# Minibinder design review: an archaeal CheW-like domain

The target is a CheW-like domain-containing protein from Archaea, and the site poses a problem of mixed chemistry. It is built mostly from β-strands, whose exposed backbone groups need well-aligned hydrogen-bond partners. Valines and aromatic rings lie among acidic and basic side chains, so a binder has to cover nonpolar surface while leaving the neighbouring charges paired or in water. Structures and outcomes here are all computed rather than measured, with each effect judged by comparing predicted interfaces.

Target sequence: MNIEDVASESFLLIFEVSGRILGARASEVREVNKIESITRIPILKKPFIGFTNLHGDVVTLLDIGVMFFNKECKGSYIITVDHSNEHYGILIERVVDVIRPRADIFIRPEMSTVPEVENYTLAYISYKEKAVVPIISLENVIKAASSEVTQL

Starting binder, 64 residues: SSYFIKDRVEKLLKEFKLKEEDREEIEKIKRKIEKFGDSLTREELFFVASLLEEKEEEKKRKKQ

Structure prediction before any mutation:
């Protein structure tokens, strides 16, 4: 767990995918976009579902709800992430919040509230004193998804 | 379902007295959300979050 790396971020993006609340570091987020359409490509291996065009750029879309929860994300928003000179979009249902990290929000839970993402979790935060939210590495998620496709 | 940034933007405009340059930037972001359906850059997200935190902290200090 890398609490110091997460605590140094300008903000954390809190979002919902497949009924789960997760967070990401601002430094990994290029923007959040509402998308109008997805060009689905059925031969792509999960979690890749297709692409969309944003501002003239091709953005490769992945559904982390499928990747982690075996449950399709039903949203029309993406978090855009640049990785290895490619544009990726992580499909989400909604942005829950944008918060500035402070030392007092970081916690060390005895059990992961979202065990499916444990290997990608950088830190846990207490969100509004009600929920434990894992802050995940979007880069490591994309790496894992890309490595699976490459190995095949 | 609602995109939370719209709610934050409206809260800033409704519940706080903003400097003119900050109000103008928030109004610009509001128009972008209304026109383009909640697509915002990292910088716009950071501005909204930072301004709201600043104003909420000021509110807490005034109540104390």
């Amino acid at each position: 767990m890398n609490i110091e790396d997460v605590a140094s971020e300008s903000f954390l993006l809190i979002f919902e995918v497949s009924g789960r609340i997760l967070g990401a570091r601002a430094s990994e987020v290029r923007e959040v976009n509402k998308i109008e359409s997805i060009t689905r490509i059925p031969i792509l291996k999960k979690p890749f579902i297709g692409f969309t065009n944003l501002h003239g750029d091709v953005v490769t879309l992945l559904d982390i709800g499928v990747m982690f929860f075996n449950k399709e994300c039903k949203g029309s928003y993406i978090i855009t992430v640049d990785h290895s000179n490619e544009h990726y979009g992580i499909l989400i249902e909604r942005v829950v919040d944008v918060i500035r990290p402070r030392a007092d929000i970081f916690i060390r839970p005895e059990m992961s509230t979202v065990p499916e993402v444990e290997n990608y979790t950088l830190a846990y935060i207490s969100y509004k004193e009600k929920a434990v939210v894992p802050i995940i590495s979007l880069e490591n998620v994309i790496k894992a998804a890309s490595s699976e496709v490459t190995q095949l | 379902s609602s995109y939370f940034i719209k709610d934050r933007v409206e809260k800033l405009l409704k519940e706080f007295k903003l400097k003119e340059e900050d109000r103008e930037e928030i109004e610009k972001i509001k128009r972008k959300i209304e026109k383009f359906g909640d697509s915002l850059t990292r910088e716009e997200l950071f501005f909204v979050a930072s301004l709201l935190e600043e104003k909420e902290e000021e509110k807490k200090r005034k109540k104390q």

Three parts of the starting binder meet the site. Its N-terminal loop and first helix lie against target Tyr77 and the strand from Val95 to Val98. Its short strand runs beside target Val32 to Lys34, and its third helix reaches target Phe11, Val98 and Arg100. Each candidate is made by mutating the working design, the best binder so far, and is ranked against it.

## F46N and E53M

With F46N and E53M, both in the third helix, the candidate ranks about level with the starting design. Binder Phe46 rests against target Ser10 and Phe11, while the smaller Asn46 keeps only Phe11. Met53 gives up the salt bridge from Glu53 to target Arg100 and lies along target Arg100 and Arg102 instead. Neither the ring nor the salt bridge appears essential, although opposing effects could be cancelling. Neither mutation is kept.

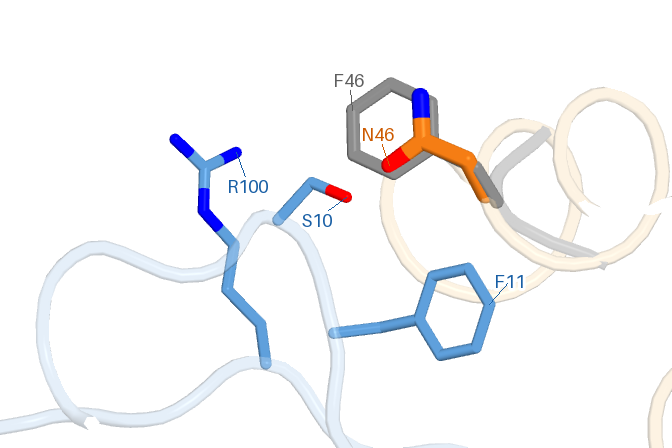
F46N beside target Ser10, Phe11 and Arg100, with the old side chain in gray, the new one in orange and target residues in blue. These views use one predicted model apiece and draw its polar contacts as dashes; some don't hold up in repeat predictions, and the text doesn't count them.

## G37A and L40S

G37A and L40S together rank lower and are dropped. Binder Gly37, in a loop, has no lasting contact with the target, while Leu40 in the short strand pairs its backbone with target Val32. The candidate cannot be placed reliably, so its contacts are unknown. Serine has the same backbone groups as leucine, which suggests an indirect cause: the loop may need glycine's flexibility, or the strand may need leucine's bulk for support.

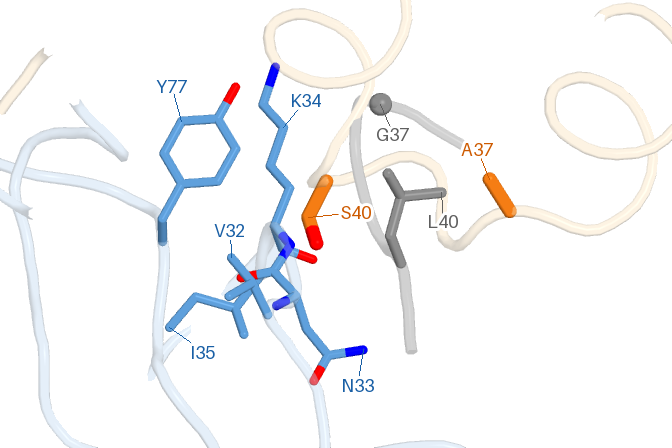
G37A and L40S, overlaid on the earlier design's pose, near target Val32 to Ile35 and Tyr77.

## S2D and R8K

Combining S2D in the N-terminal loop with R8K in the first helix leaves the ranking essentially unchanged. Binder Ser2 only grazes target Arg94, and Asp2 finds no regular partner. Lys8 preserves the salt bridge to target Asp97 and avoids the close approach of Arg8 to the similarly charged target Lys128. Either positive side chain seems adequate here, and the starting design stays in place.

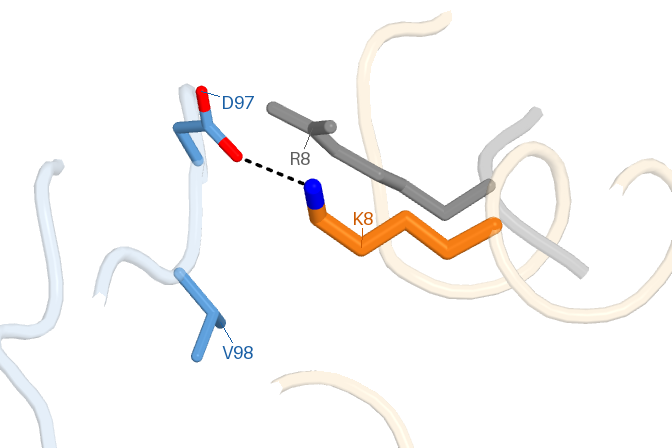
R8K with target Asp97 and Val98.

## F4I and T41R

The candidate carrying F4I and T41R ranks far higher and becomes the working design. In the first helix, Phe4 spreads over target Val95 to Val98, whereas Ile4 confines itself to Val95 and Val96. In the short strand, Thr41 only brushes target Arg30 and Glu31, while Arg41 lies against Glu31. Binder Arg8 also gains a hydrogen bond to the backbone of target Val98 and is no longer close to target Lys128.

A compact, branched side chain may fit the valines better than a ring, and arginine offers a complementary charge to the glutamate. Neither mutation is tested alone, so the gain belongs to the pair.

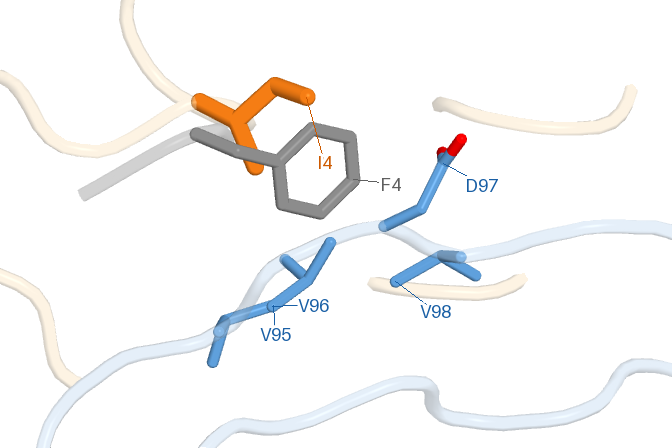
F4I against target Val95, Val96, Asp97 and Val98.

## E53D

E53D, in the third helix, makes no appreciable difference to the rank. Aspartate is one methylene shorter than glutamate but still forms the salt bridge to target Arg100, perhaps because the long arginine side chain can adjust to it. The working design keeps Glu53.

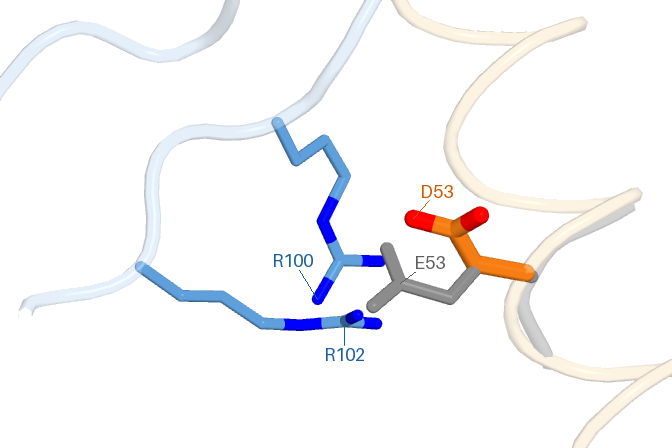
E53D with target Arg100 and Arg102.

## S39G and E57M

With S39G and E57M, the candidate ranks on a par with the working design. In the short strand, Ser39 touches target Asn33 and hydrogen-bonds to the backbone of target Lys34, while Gly39 only skims that stretch. Position 57, in the third helix, has no consistent contact before or after.

Elsewhere, binder Asp38 loses target Tyr77, binder Tyr3 gains target Val32 and Tyr77, and binder Ser2 pairs its backbone with target Val95. These losses and gains may offset each other. The mutations are not carried forward.

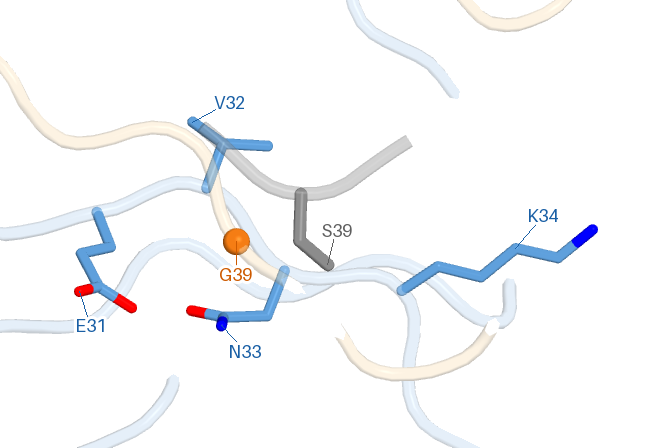
S39G alongside target Glu31, Val32, Asn33 and Lys34.

## R42K and E53Y

Pairing R42K with E53Y sends the candidate far lower, and both are discarded. Binder Arg42, early in the third helix, contacts target Phe11 and Ala26, hydrogen-bonds to the backbone of target Val29 and pairs its own backbone with target Arg30. Binder Glu53 bridges to target Arg100.

No dependable arrangement emerges for the mutant. Lysine keeps the charge but lacks arginine's flat, hydrogen-bonding guanidinium group, and tyrosine replaces an acid with a bulky ring. Either change could be responsible.

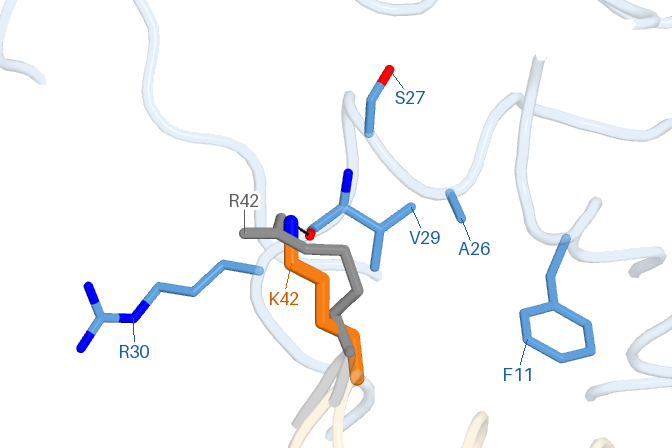
R42K among target Phe11, Ala26, Ser27, Val29 and Arg30.

## G37Q and D38Q

The loop mutations G37Q and D38Q rank far lower. In the working design, Gly37 lightly touches target Lys34, and Asp38 sits against target Tyr77 and hydrogen-bonds to it. The candidate's position on the target is too uncertain to read contacts from. As with G37A, losing glycine may strain the loop leading into the strand, though losing the short acidic side chain could matter as much. The original loop stays.

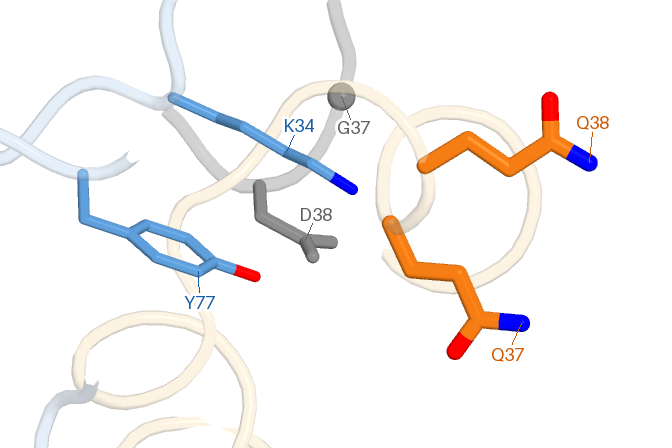
G37Q and D38Q, overlaid on the earlier design's pose, with target Lys34 and Tyr77.

## L45M and F46Y

L45M and F46Y, neighbours in the third helix, give a lower-ranking candidate. Met45 retains the contact of Leu45 with target Phe11 and adds target Val32. Tyr46 meets target Ser10 and Phe11 just as Phe46 does. The contacts do not explain the decline, a reminder that touching more of the target need not improve a design. Both mutations are set aside.

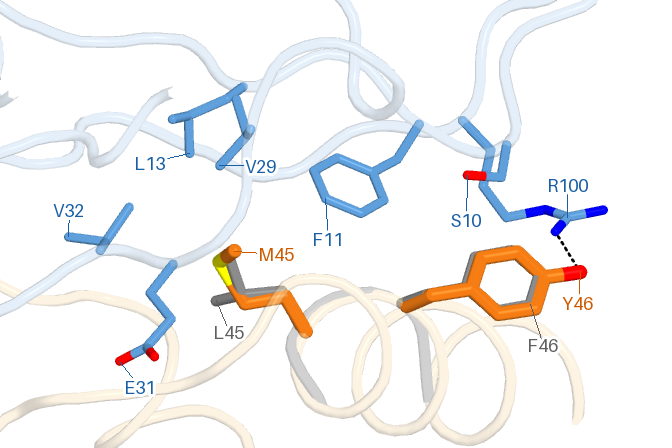
L45M and F46Y with nearby target residues, including Ser10, Phe11 and Val32.

## R8K and L45E

When R8K is combined with L45E, the candidate ranks far lower and is not kept. In the working design, Arg8 engages target Asp97 and the Val98 backbone, while Leu45 rests on target Phe11. The mutant complex cannot be modelled with confidence.

Since R8K is tolerated alongside S2D, suspicion falls on Glu45, which would put a charge against a nonpolar surface. However, Arg8 has gained its Val98 hydrogen bond since that comparison, so lysine may now carry a cost too.

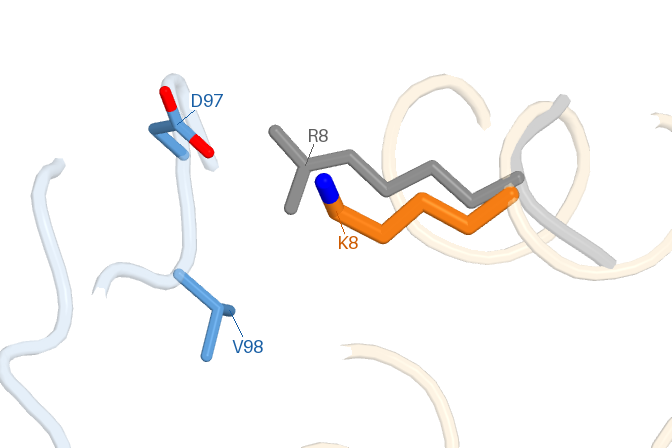
R8K, overlaid on the earlier design's pose, near target Asp97 and Val98.

## E53P and E57P

Introducing E53P and E57P into the third helix drops the candidate far lower. Binder Glu53 supplies a salt bridge to target Arg100 and Glu57 has no regular partner, while the proline version has no trustworthy placement. Because the earlier Met53 candidate loses that bridge without falling, damage to the helix is the likelier cause: proline lacks the amide hydrogen that helical bonding requires. Both glutamates remain.

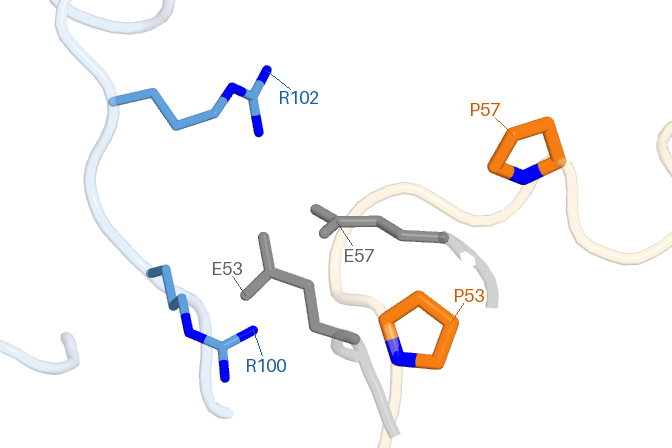
E53P and E57P with target Arg100 and Arg102.

## S2E and F36Y

S2E with F36Y ranks higher, and both join the working design. Where Ser2 has no lasting contact, Glu2 lies against target Tyr77 and forms a backbone hydrogen bond with target Val95. Binder Ile4 also pairs its backbone with Val95, Tyr3 gains target Tyr77, and Asp38 gains target Lys34, although Arg8 loses its bond to target Val98.

The N-terminus thus appears to settle along the target strand. Position 36, in the second helix, has no persistent target contact with either ring. That makes Glu2 the more obvious contributor, but an indirect effect of Tyr36 cannot be excluded.

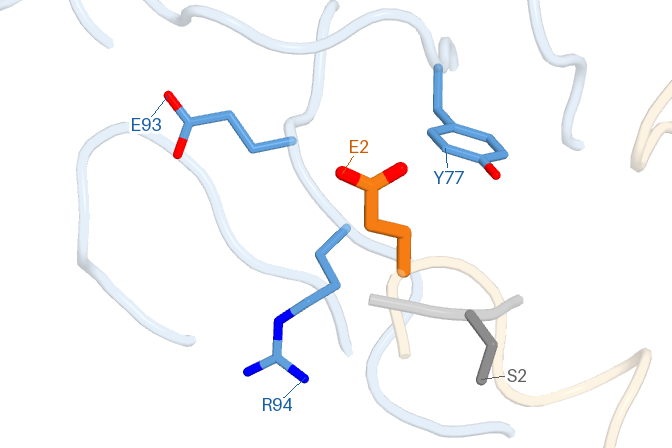
S2E, with the old binder overlaid on the new pose, near target Tyr77, Glu93 and Arg94.

## R42Q

On its own, R42Q ranks lower. Gln42 keeps the backbone pairing with target Arg30 and hydrogen-bonds to the backbones of target Ala26 and Val29, but it lacks arginine's close fit against target Phe11, Ala26 and Val29. Next door, binder Arg41 loses a salt bridge to target Glu31, along with its proximity to the like charge of Arg30. Arg42 is retained, and its value may lie in filling this spot while also donating hydrogen bonds.

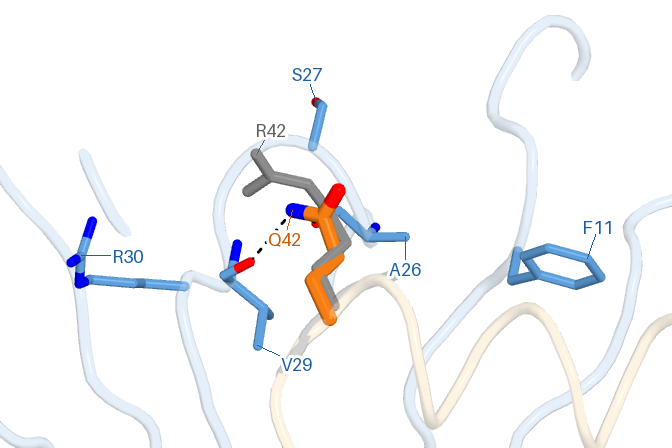
R42Q with target Phe11, Ala26, Ser27, Val29 and Arg30.

## E2D and S50N

The ranking holds about steady with E2D and S50N. Binder Asp2 preserves the contact with target Tyr77 and the backbone bond to target Val95, and also reaches target Arg94. In the third helix, Asn50 turns the glancing contact of Ser50 with target Arg100 into a closer, hydrogen-bonded one. An exposed bond may gain little over bonding to water, which could explain the flat result. Glu2 and Ser50 stay.

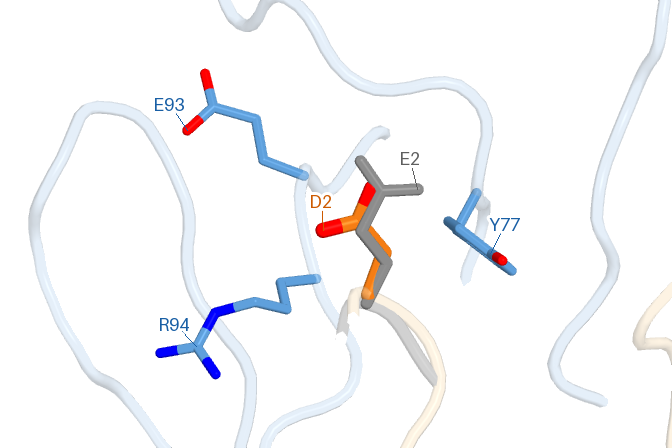
E2D near target Tyr77, Glu93 and Arg94.

## E2Y

The single mutation E2Y ranks far lower. Tyr2 touches target Val32 and Val95 as well as Tyr77, but binder residues 2 and 4 both lose their backbone bonds to Val95. Binder Asp38 also loses its close fit against target Lys34 and Tyr77. The ring seems to find room at the expense of the surrounding alignment, and the working design keeps Glu2.

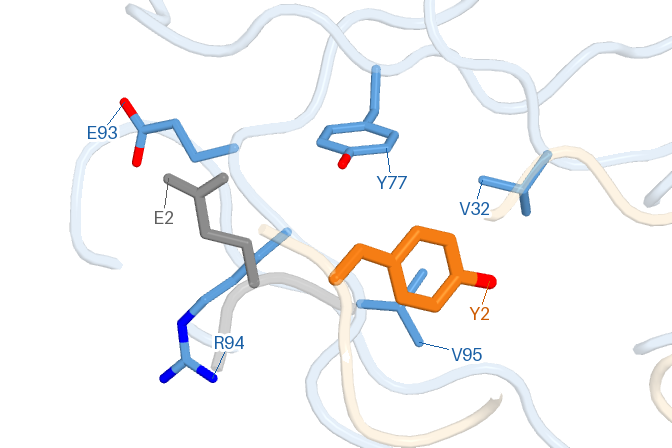
E2Y among target Val32, Tyr77, Glu93, Arg94 and Val95.

## Y3H

With Y3H in the N-terminal loop, the candidate ranks far lower. Binder Tyr3 spans target Tyr77 and Val95, whereas the smaller, more polar histidine reaches only Tyr77. The backbone bonds from binder Glu2 and Ile4 to Val95 disappear, as does the contact of Ile4 with target Asp97. Tyrosine probably holds this segment in register, and it is retained.

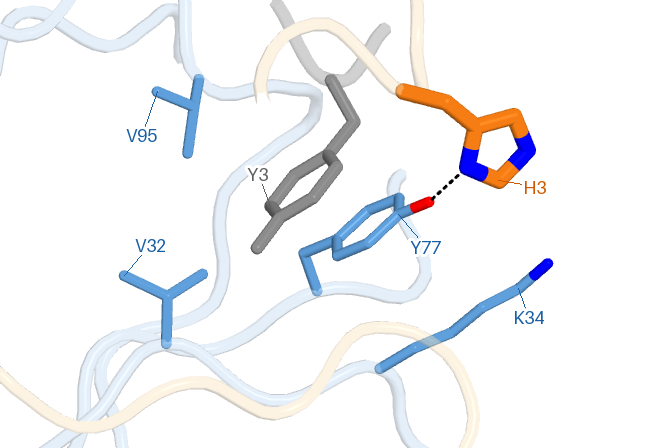
Y3H with target Val32, Lys34, Tyr77 and Val95.

## F46E

F46E, in the third helix, ranks higher and enters the working design. Glu46 still lies against target Phe11 but gives up target Ser10. Binder Leu45 gains target Val32, Ala49 gains target Phe11, and Asp38 forms a backbone bond with target Lys34. Binder Arg41 is no longer close to target Arg30, while Ile4 and Ile5 lose target Asp97 and Val98 respectively.

Removing the ring may let the helix seat differently. Size is unlikely to be the whole story, since Asn46 brings no gain when paired with E53M in the starting design. A negative charge in the vicinity of target Arg100 might help, though Glu46 shows no salt bridge.

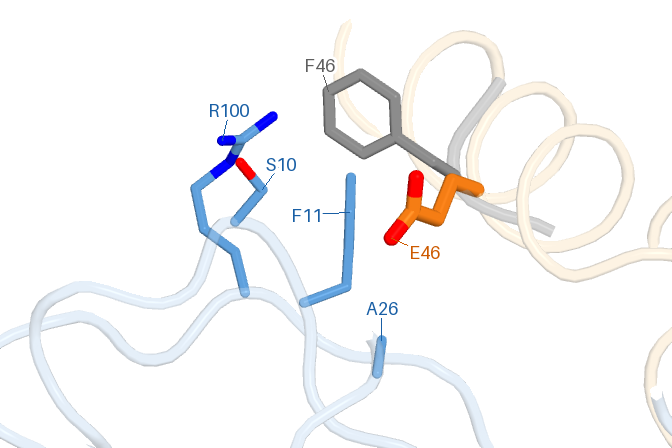
F46E with target Ser10, Phe11, Ala26 and Arg100.

## S1Y and R42M

Together, S1Y and R42M rank far lower, and neither is adopted. Binder residue 1 only grazes target Arg94 in either form. Met42 contacts target Leu13, Ala26, Val29 and Val98 and keeps the backbone pairing with target Arg30, but loses arginine's hydrogen bond to the Val29 backbone. Although binder Ser39 gains hydrogen bonds to target Glu31 and Asn33, binder Glu2 and Ile4 lose theirs to target Val95. The fall could stem from the missing guanidinium group, a disturbed N-terminus or both.

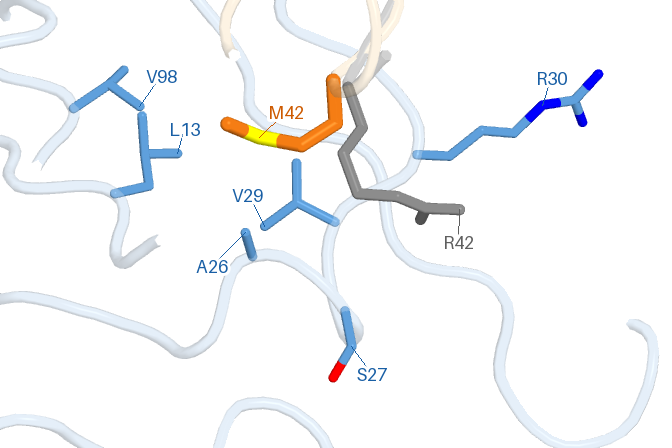
R42M among target Leu13, Ala26, Ser27, Val29, Arg30 and Val98.

## The resulting design: S2E, F4I, F36Y, T41R and F46E

The best design overall is the F46E candidate, which also carries F4I, T41R, S2E and F36Y. It ranks far higher than the starting design, and its interface is predicted with confidence.

Final binder sequence: SEYIIKDRVEKLLKEFKLKEEDREEIEKIKRKIEKYGDSLRREELEFVASLLEEKEEEKKRKKQ

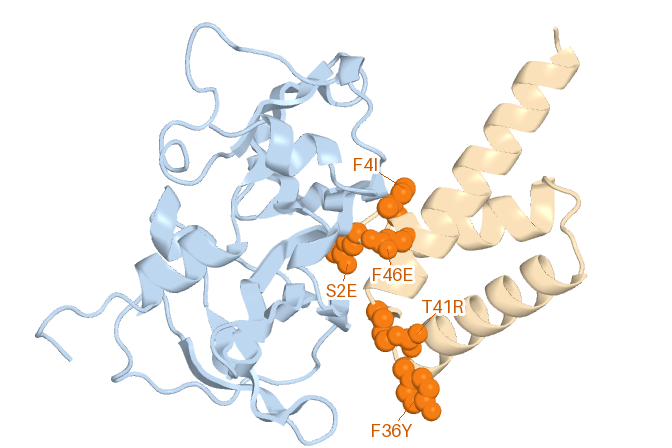
The whole final complex, with the target in pale blue, the binder in pale orange and side chains that differ from the start as orange spheres.

## What this target wants from a binder

The predictions favor backbone pairing along two stretches of the target. Binder residues 2 and 4 bond to target Val95, while binder residues 38, 40 and 42 bond to target Lys34, Val32 and Arg30. Side chains seem most useful when they support that alignment. At the binder's N-terminus, this means glutamate or aspartate at 2, tyrosine at 3 and isoleucine at 4, with a positive residue at 8 for target Asp97.

In the middle of the binder, the favored pattern is Gly37, Asp38 and Leu40, then Arg41 against target Glu31 and Arg42 reaching the backbone of target Val29. Around target Phe11 and Val32, it is a nonpolar Leu45 beside a charged Glu46. Single mutations support Glu2, Tyr3, Arg42 and Glu46, while the other preferences rest on paired changes. Binder positions 39, 50, 53 and 57 each accept some substitution without a change in rank.

The predictions disfavor tyrosine at 2, histidine at 3 and replacement of Arg42. Paired mutations also warn against an acid at 45, loss of Gly37 and prolines in the third helix. Extra nonpolar contact is a poor trade in these models when it comes with the loss of hydrogen bonds to the target's backbone.